The surface this binder covers belongs to a dUTP diphosphatase from Eubacteriales. It is built from strands, loops and a short stretch of helix, and it mixes polar and hydrophobic side chains.

The target sequence: MIYFEKVSRVDEVKLPERATQGSAGYDFFAPEDVILPAKQLTRVKTGVKCLLRPYMFLMLSNRSSNPSKKGLFLANGIGVVDADYYDNPDNEGEIAFEFYNMRDEDVIIKKDEKIGQGIISTFNKVRDDKVTAIRDGGFGSTDNK

The starting design, a helical minibinder of 63 residues: MLSEELKKVLRDSKDVMRPAAKALENGEEGSSPVGRNLVKQLKKALEYFDEEDKKEILEIIKS

Here is the predicted structure of the unmutated complex.
Amino acid sequence: MIYFEKVSRVDEVKLPERATQGSAGYDFFAPEDVILPAKQLTRVKTGVKCLLRPYMFLMLSNRSSNPSKKGLFLANGIGVVDADYYDNPDNEGEIAFEFYNMRDEDVIIKKDEKIGQGIISTFNKVRDDKVTAIRDGGFGSTDNK
Amino acid sequence: MLSEELKKVLRDSKDVMRPAAKALENGEEGSSPVGRNLVKQLKKALEYFDEEDKKEILEIIKS
């Protein structure tokens, strides 16, 4: 089962949704107004976490209009949200977009305005994949600490 | 002139953005939805800079 869910940090947030039946991306909406200062990198929190199956990840991409209309460049070009990011003890798995503001003036993303999009994707493992570590994520795991 | 913060962002992004930079130079669009988004993002980002800075941005990404 896969779904989007509000994180406890916010009171309410519009959950991500696709614009059309043929769209690959889920649009994320701002849970609050965010000011992105001129010529700086800003981490924009979404108020949302995503439950994924182990063979899935969420690829974050910029809105096509963000560079031209707001001057926002998505850091690293894309984001990757692993399935085991969900409910991690540091931030509950809250998804965030990191933007560099290319302009000489502050830019705002207003509450309920689109931030960016996420594409649910799958991955495969190589023949000799030997990874056995499990990210407990520290999600309430106090058995050894 | 490019700030040190922006140069760092570009250097950290270059492995993802290098194919987009090459496609843009060839007048091509990306071949996948993600690739097309990256080419479009880079093309628009460059419009914020003068020719000297555009050259530096592309040099950093392709380096």

All structures and outcomes here are computed, and none has been confirmed by experiment. Each step changes the current lead and is compared with it. The first lead is the starting design, which the model cannot place on the target with confidence, so its residues have no reliable contacts.

We begin with E5Q, which removes a negative charge from the binder's first helix. Predicted affinity for the target is maintained. The placement is still uncertain, and the change is set aside.

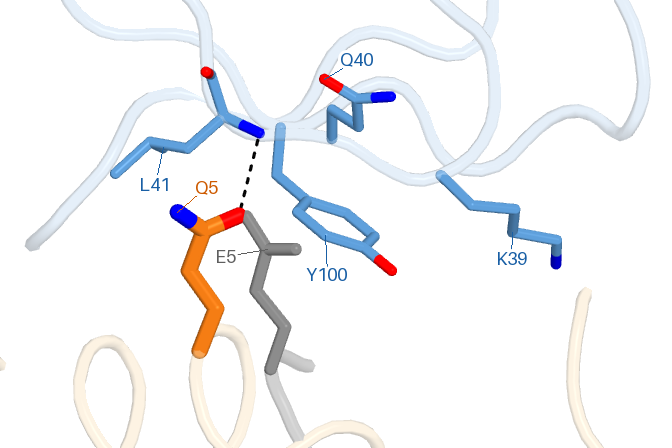
E5Q near target K39, Q40, L41 and Y100, with the old side chain gray, the new one orange and target residues blue. Here and below, any dashes link polar atoms that lie close in one sampled model; a bond that most other predictions lack is treated as absent in the text.

V34L lengthens a hydrophobic side chain in the second helix. Against the current lead, modelled affinity is similar. The leucine does find a place against target M59 and I78, but this brings no clear gain and is not kept.

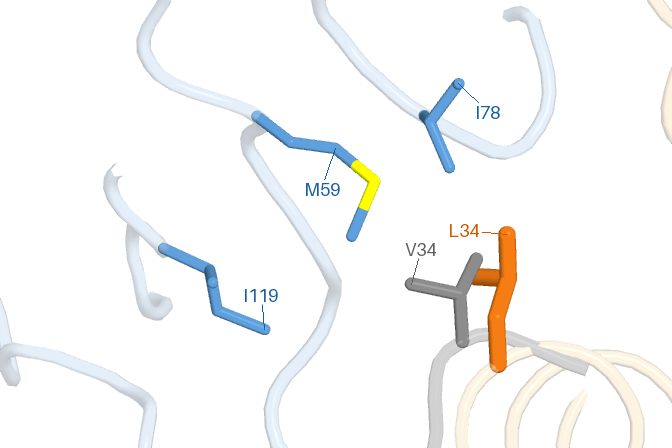
V34L with target M59, I78 and I119.

L38Y/Y48H alters two residues in the second helix. This variant shows poorer predicted binding. It has no dependable placement, so contacts cannot tell us which change is responsible.

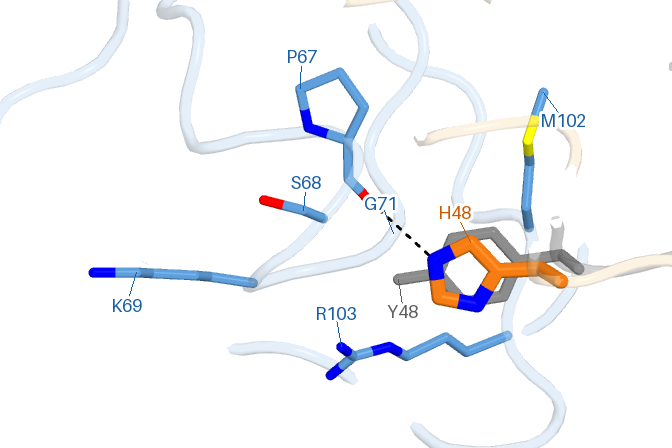
Y48H with target P67, S68, G71 and M102.

The next change is E5A/F49L, which shrinks side chains in the first helix and in a loop. The computed outcome is no real difference. The binder remains unplaced and the lead stands.

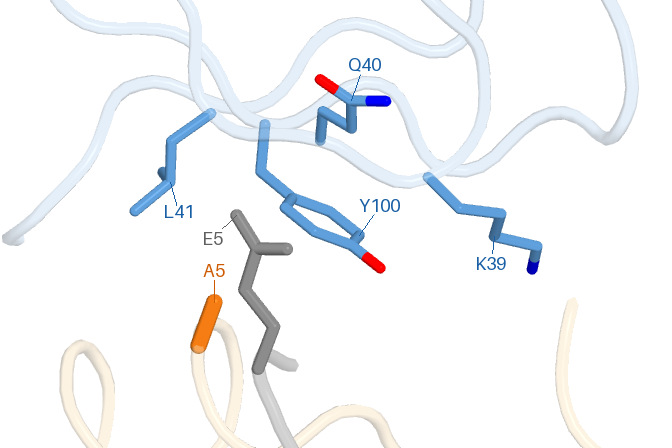
E5A with target K39, Q40, L41 and Y100.

When E5W/V34M puts a bulky ring in the first helix and a flexible side chain in the second, the complex is predicted to be weaker. Again, no reliable contacts explain why.

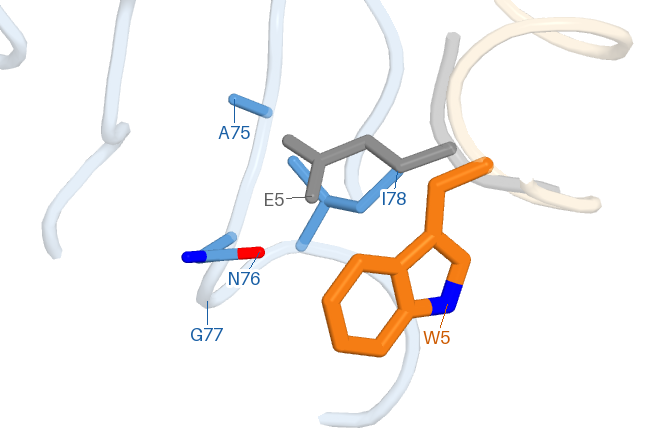
E5W with target A75, N76, G77 and I78, the old binder laid onto the new pose.

E5P places proline early in the first helix. The short version: binding is predicted to be worse. The placement stays uncertain, though proline lacks a backbone NH and may disturb the helix.

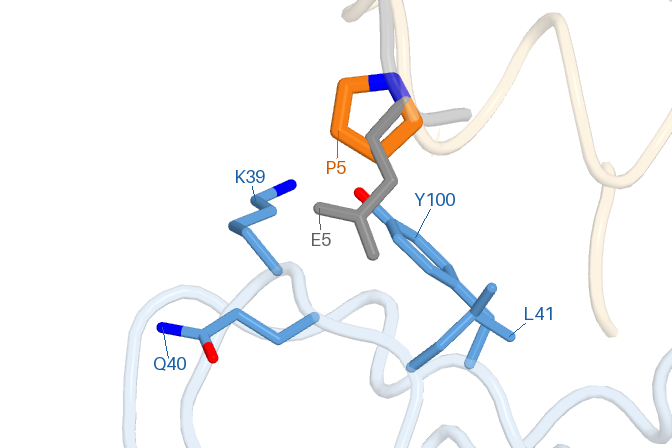
E5P with target K39, Q40, L41 and Y100.

L6F/Q41T changes one residue in each helix, neither with known partners. Predicted affinity improves, and this becomes the current lead. The binder now has a definite position, with F6 against target F73, Y100 and M102, and T41 against target S64 and P67. An aromatic ring plausibly suits that hydrophobic cluster, and a compact threonine the space by the proline, but this step cannot divide the credit.

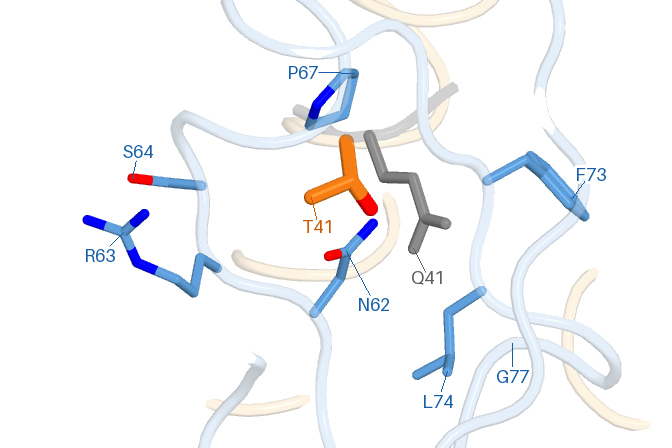
Q41T with target N62, S64, P67 and F73.

F6I/Y48L replaces that phenylalanine and also a tyrosine that hydrogen-bonds to the backbone of target P67 and S68 while touching P67, G71 and M102. Modelled affinity is far lower than the lead's. The binder loses its defined position, perhaps because two rings give way to smaller side chains at once.

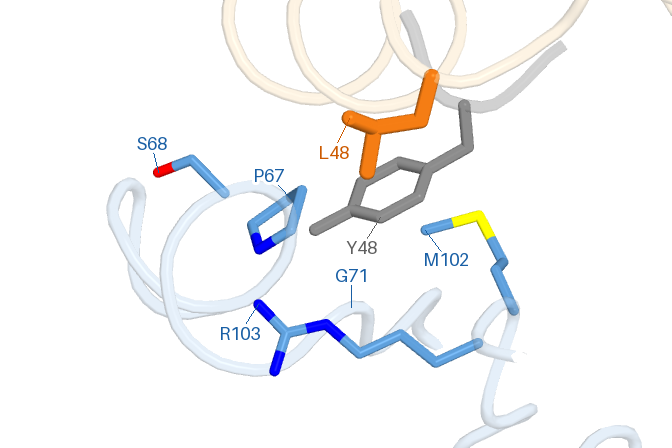
Y48L with target P67, S68, G71 and M102, the variant laid onto the earlier design's pose.

S13N enlarges a first-helix serine that rests on target N76 and hydrogen-bonds to its backbone. The variant shows poorer predicted binding. Asparagine still touches N76 but bonds to the backbone of target A75 instead. Other contacts shift: binder M17 gains target F73, for example, while binder V9 loses it and binder F6 loses target M102. The larger residue probably nudges the helix out of its best fit.

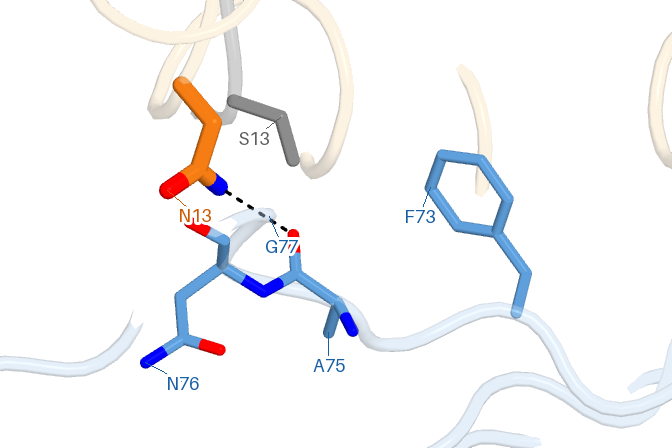
S13N with target F73, A75, N76 and G77.

Next comes S13N/Y48L, replacing both the serine on target N76 and the tyrosine bonded to target P67 and S68. The computed outcome is a decline. N13 keeps the N76 backbone bond this time, but L48 touches only target M102. Since S13N is unfavorable alone, the leucine's share is unclear.

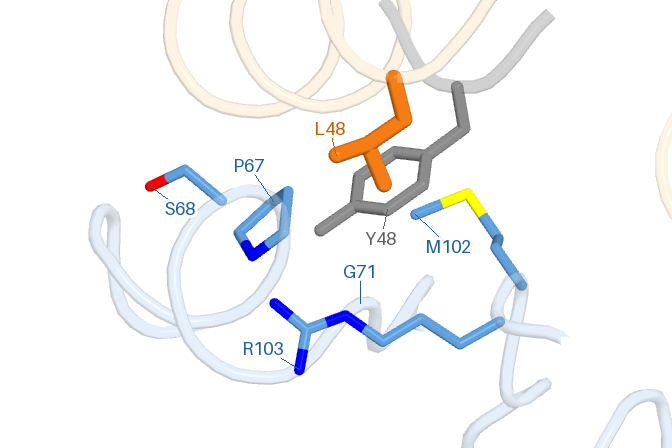
Y48L with target P67, S68, G71 and M102.

S13K/K40I changes the same serine and a second-helix lysine lying against target S64. With both introduced, the modelled complex is much weaker and cannot be placed reliably. A long lysine may not fit where serine approaches the target backbone, though K40I could contribute.

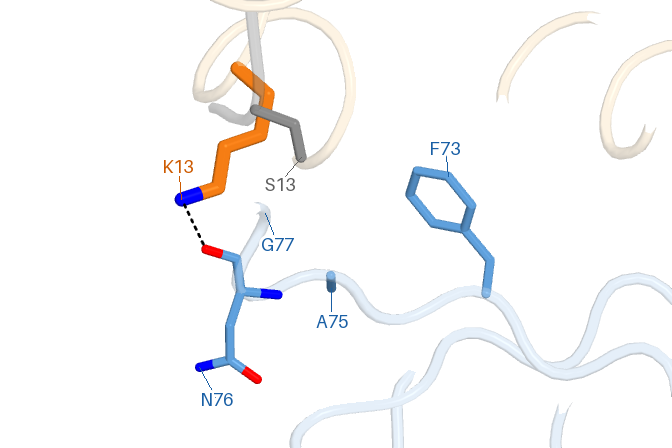
S13K with target F73, A75, N76 and G77.

S3F/S13Y puts rings in place of two serines, one in a loop and hydrogen-bonded to target Y100, the other bonded to target N76. In short, far worse binding is expected. No trustworthy placement remains, which could reflect crowding, lost hydrogen bonds or both.

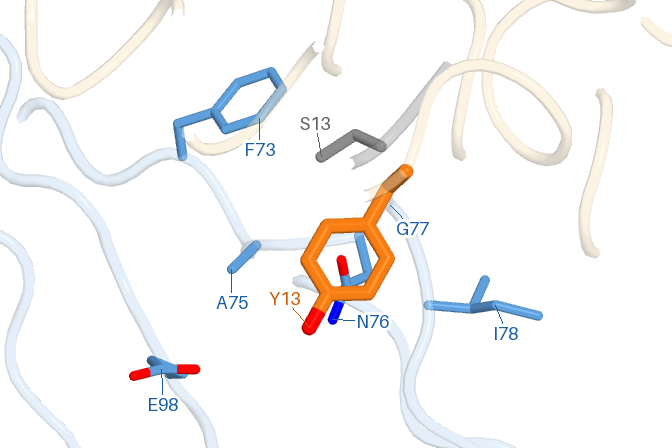
S13Y with target F73, N76 and I78, the variant laid onto the earlier design's pose.

E5L replaces a glutamate that, in the current lead, touches target Y100 and hydrogen-bonds to the backbone of target L41. Predicted affinity improves, and the change is carried forward. Leucine gives up the bond and lies against target Q40 and Y100. A medium-sized, helix-friendly hydrophobe probably suits the tyrosine ring better than a charge does. The earlier changes here were made in a binder without a settled position, so they are not direct comparisons.

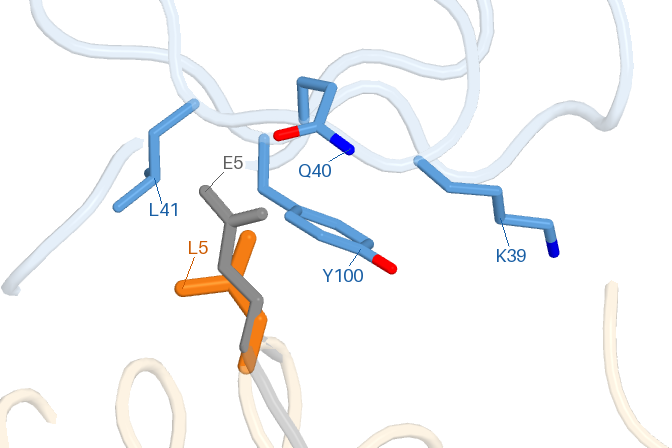
E5L with target K39, Q40, L41 and Y100.

K40F/Y48T replaces the lysine on target S64 and the tyrosine, which bonds to the backbone of target P67 and S68 and now touches P67, G71, M102 and R103. Modelled affinity is higher, making this the current lead. F40 stays on S64, while T48 only grazes P67. Binder L38 gains target G77, and binder K44 loses a bond to the S64 backbone. The contacts do not readily explain the gain; the helix may settle differently, and neither change is tested alone.

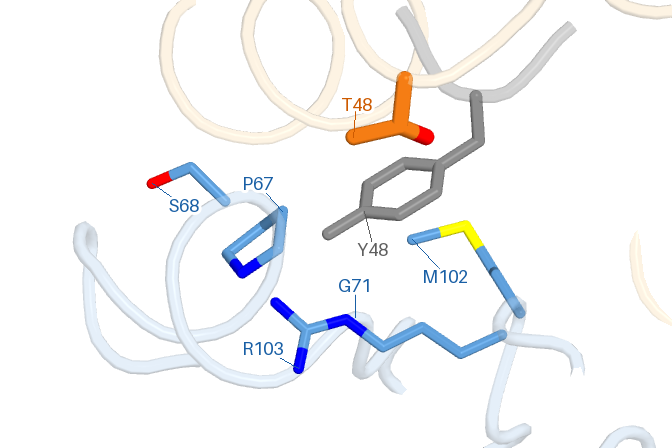
Y48T with target P67, S68, G71, M102 and R103.

L10I/T48F alters a first-helix leucine on target F73 and the threonine grazing target P67. This variant shows poorer predicted binding. I10 keeps F73, and F48 reaches target P67, G71 and M102. However, binder F6 loses target F73, and binder M17 and L38 lose target G77. Either change may be shifting the binder, gaining contact at the edge at the center's expense.

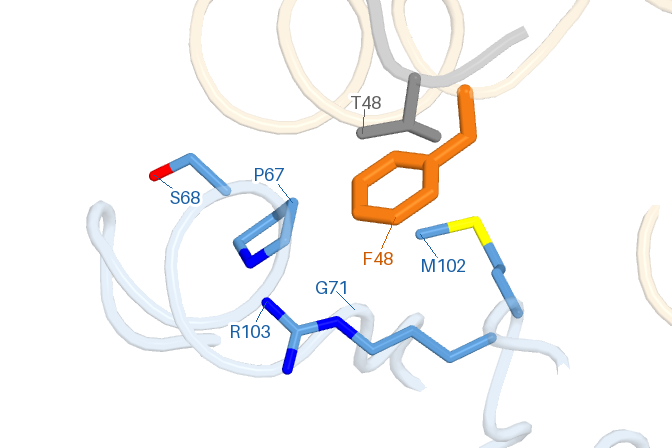
T48F with target P67, G71 and M102.

The change V16T/L38W involves one residue from each helix, both resting on target G77 and I78. The computed outcome is a steep decline, and the placement becomes uncertain. Threonine brings a hydroxyl to a nonpolar contact and tryptophan adds considerable bulk, so either could be at fault.

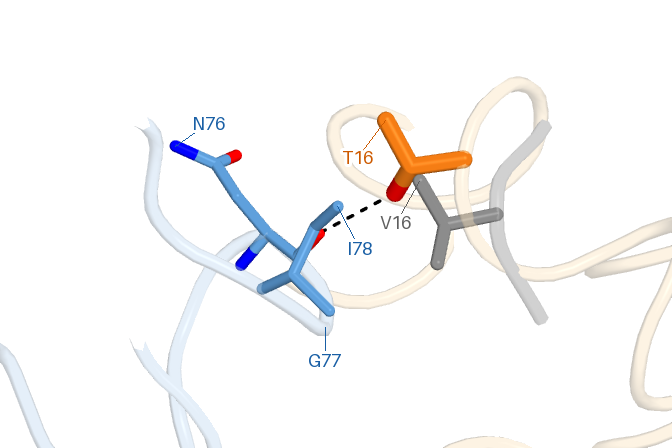
V16T with target N76, G77 and I78.

D12I/L38Y swaps a first-helix aspartate that just brushes target N76, along with the same leucine on target G77 and I78. The complex is predicted to be much weaker, with no reliable placement. Every variant with a ring at binder position 38 has fared worse, which suggests limited room, although each carried a second change.

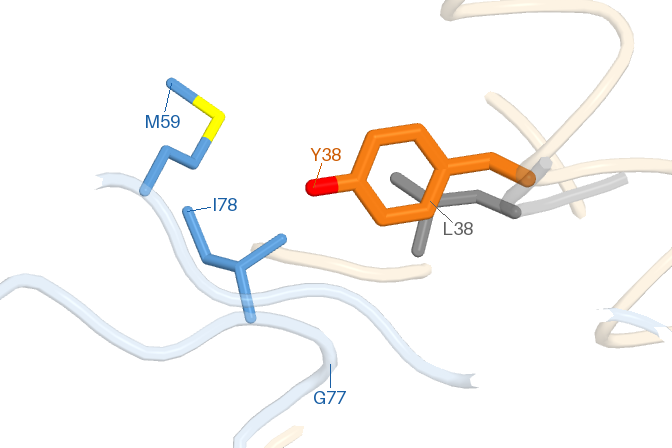
L38Y with target M59, G77 and I78, the variant laid onto the earlier design's pose.

T41Q restores the original glutamine in place of the threonine against target S64 and P67. The short version: far worse predicted binding. Yet glutamine hydrogen-bonds to target N62 and the L74 backbone and touches N62, P67 and F73, so a lack of contacts is not the explanation. Burying a long polar side chain may cost more than those bonds return. This isolated reversal suggests that threonine mattered to the gain from L6F/Q41T.

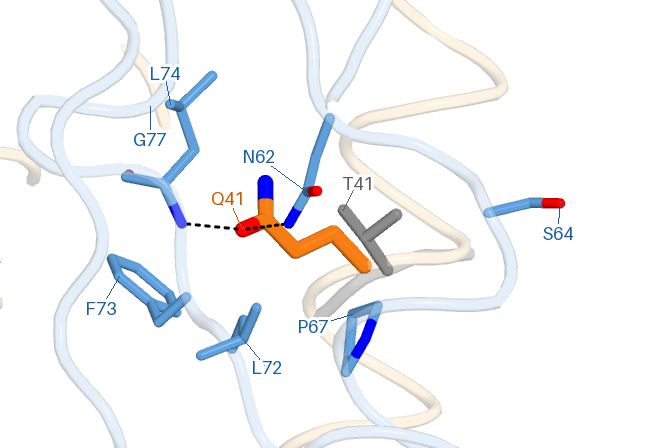
T41Q with target N62, S64, P67, F73 and L74.

The best design overall carries E5L/L6F/K40F/Q41T/Y48T. It has a confidently modelled interface and is predicted to bind far better than the start.

Its sequence: MLSELFKKVLRDSKDVMRPAAKALENGEEGSSPVGRNLVFTLKKALETFDEEDKKEILEIIKS

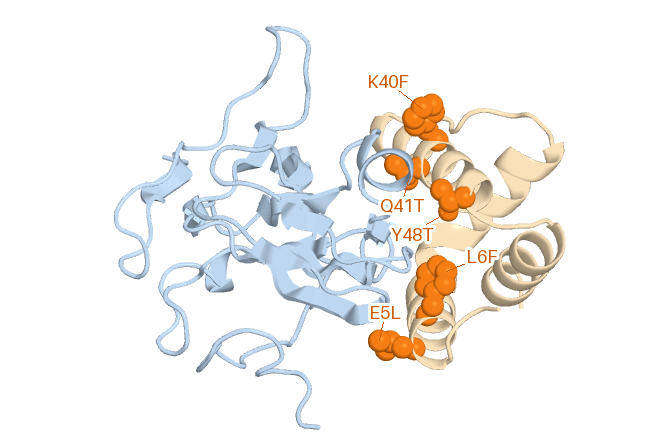
The final complex, with the target pale blue, the binder pale orange and side chains that differ from the start as orange spheres.

For this target, the predictions favor hydrophobic cover over F73, Y100 and M102. The binder's first helix supplies it through L5, F6, V9 and L10, with A45 and F49 also reaching target M102 and binder S3 hydrogen-bonding to target Y100. Along the target's N76 to I78 loop, they favor a small serine at binder position 13, bonded to the backbone, and moderate aliphatic side chains such as binder V16 and L38. Near target S64 and P67, they favor compact threonine at binder position 41. F40 and T48 are supported only as a pair.

The changes to avoid, by these predictions, are glutamine at binder position 41, larger residues at 13 and proline at 5. Rings at 38 also look risky, on less direct evidence. Extra contacts or hydrogen bonds are not enough to recommend a change, since how well the two helices sit on the target appears to matter more.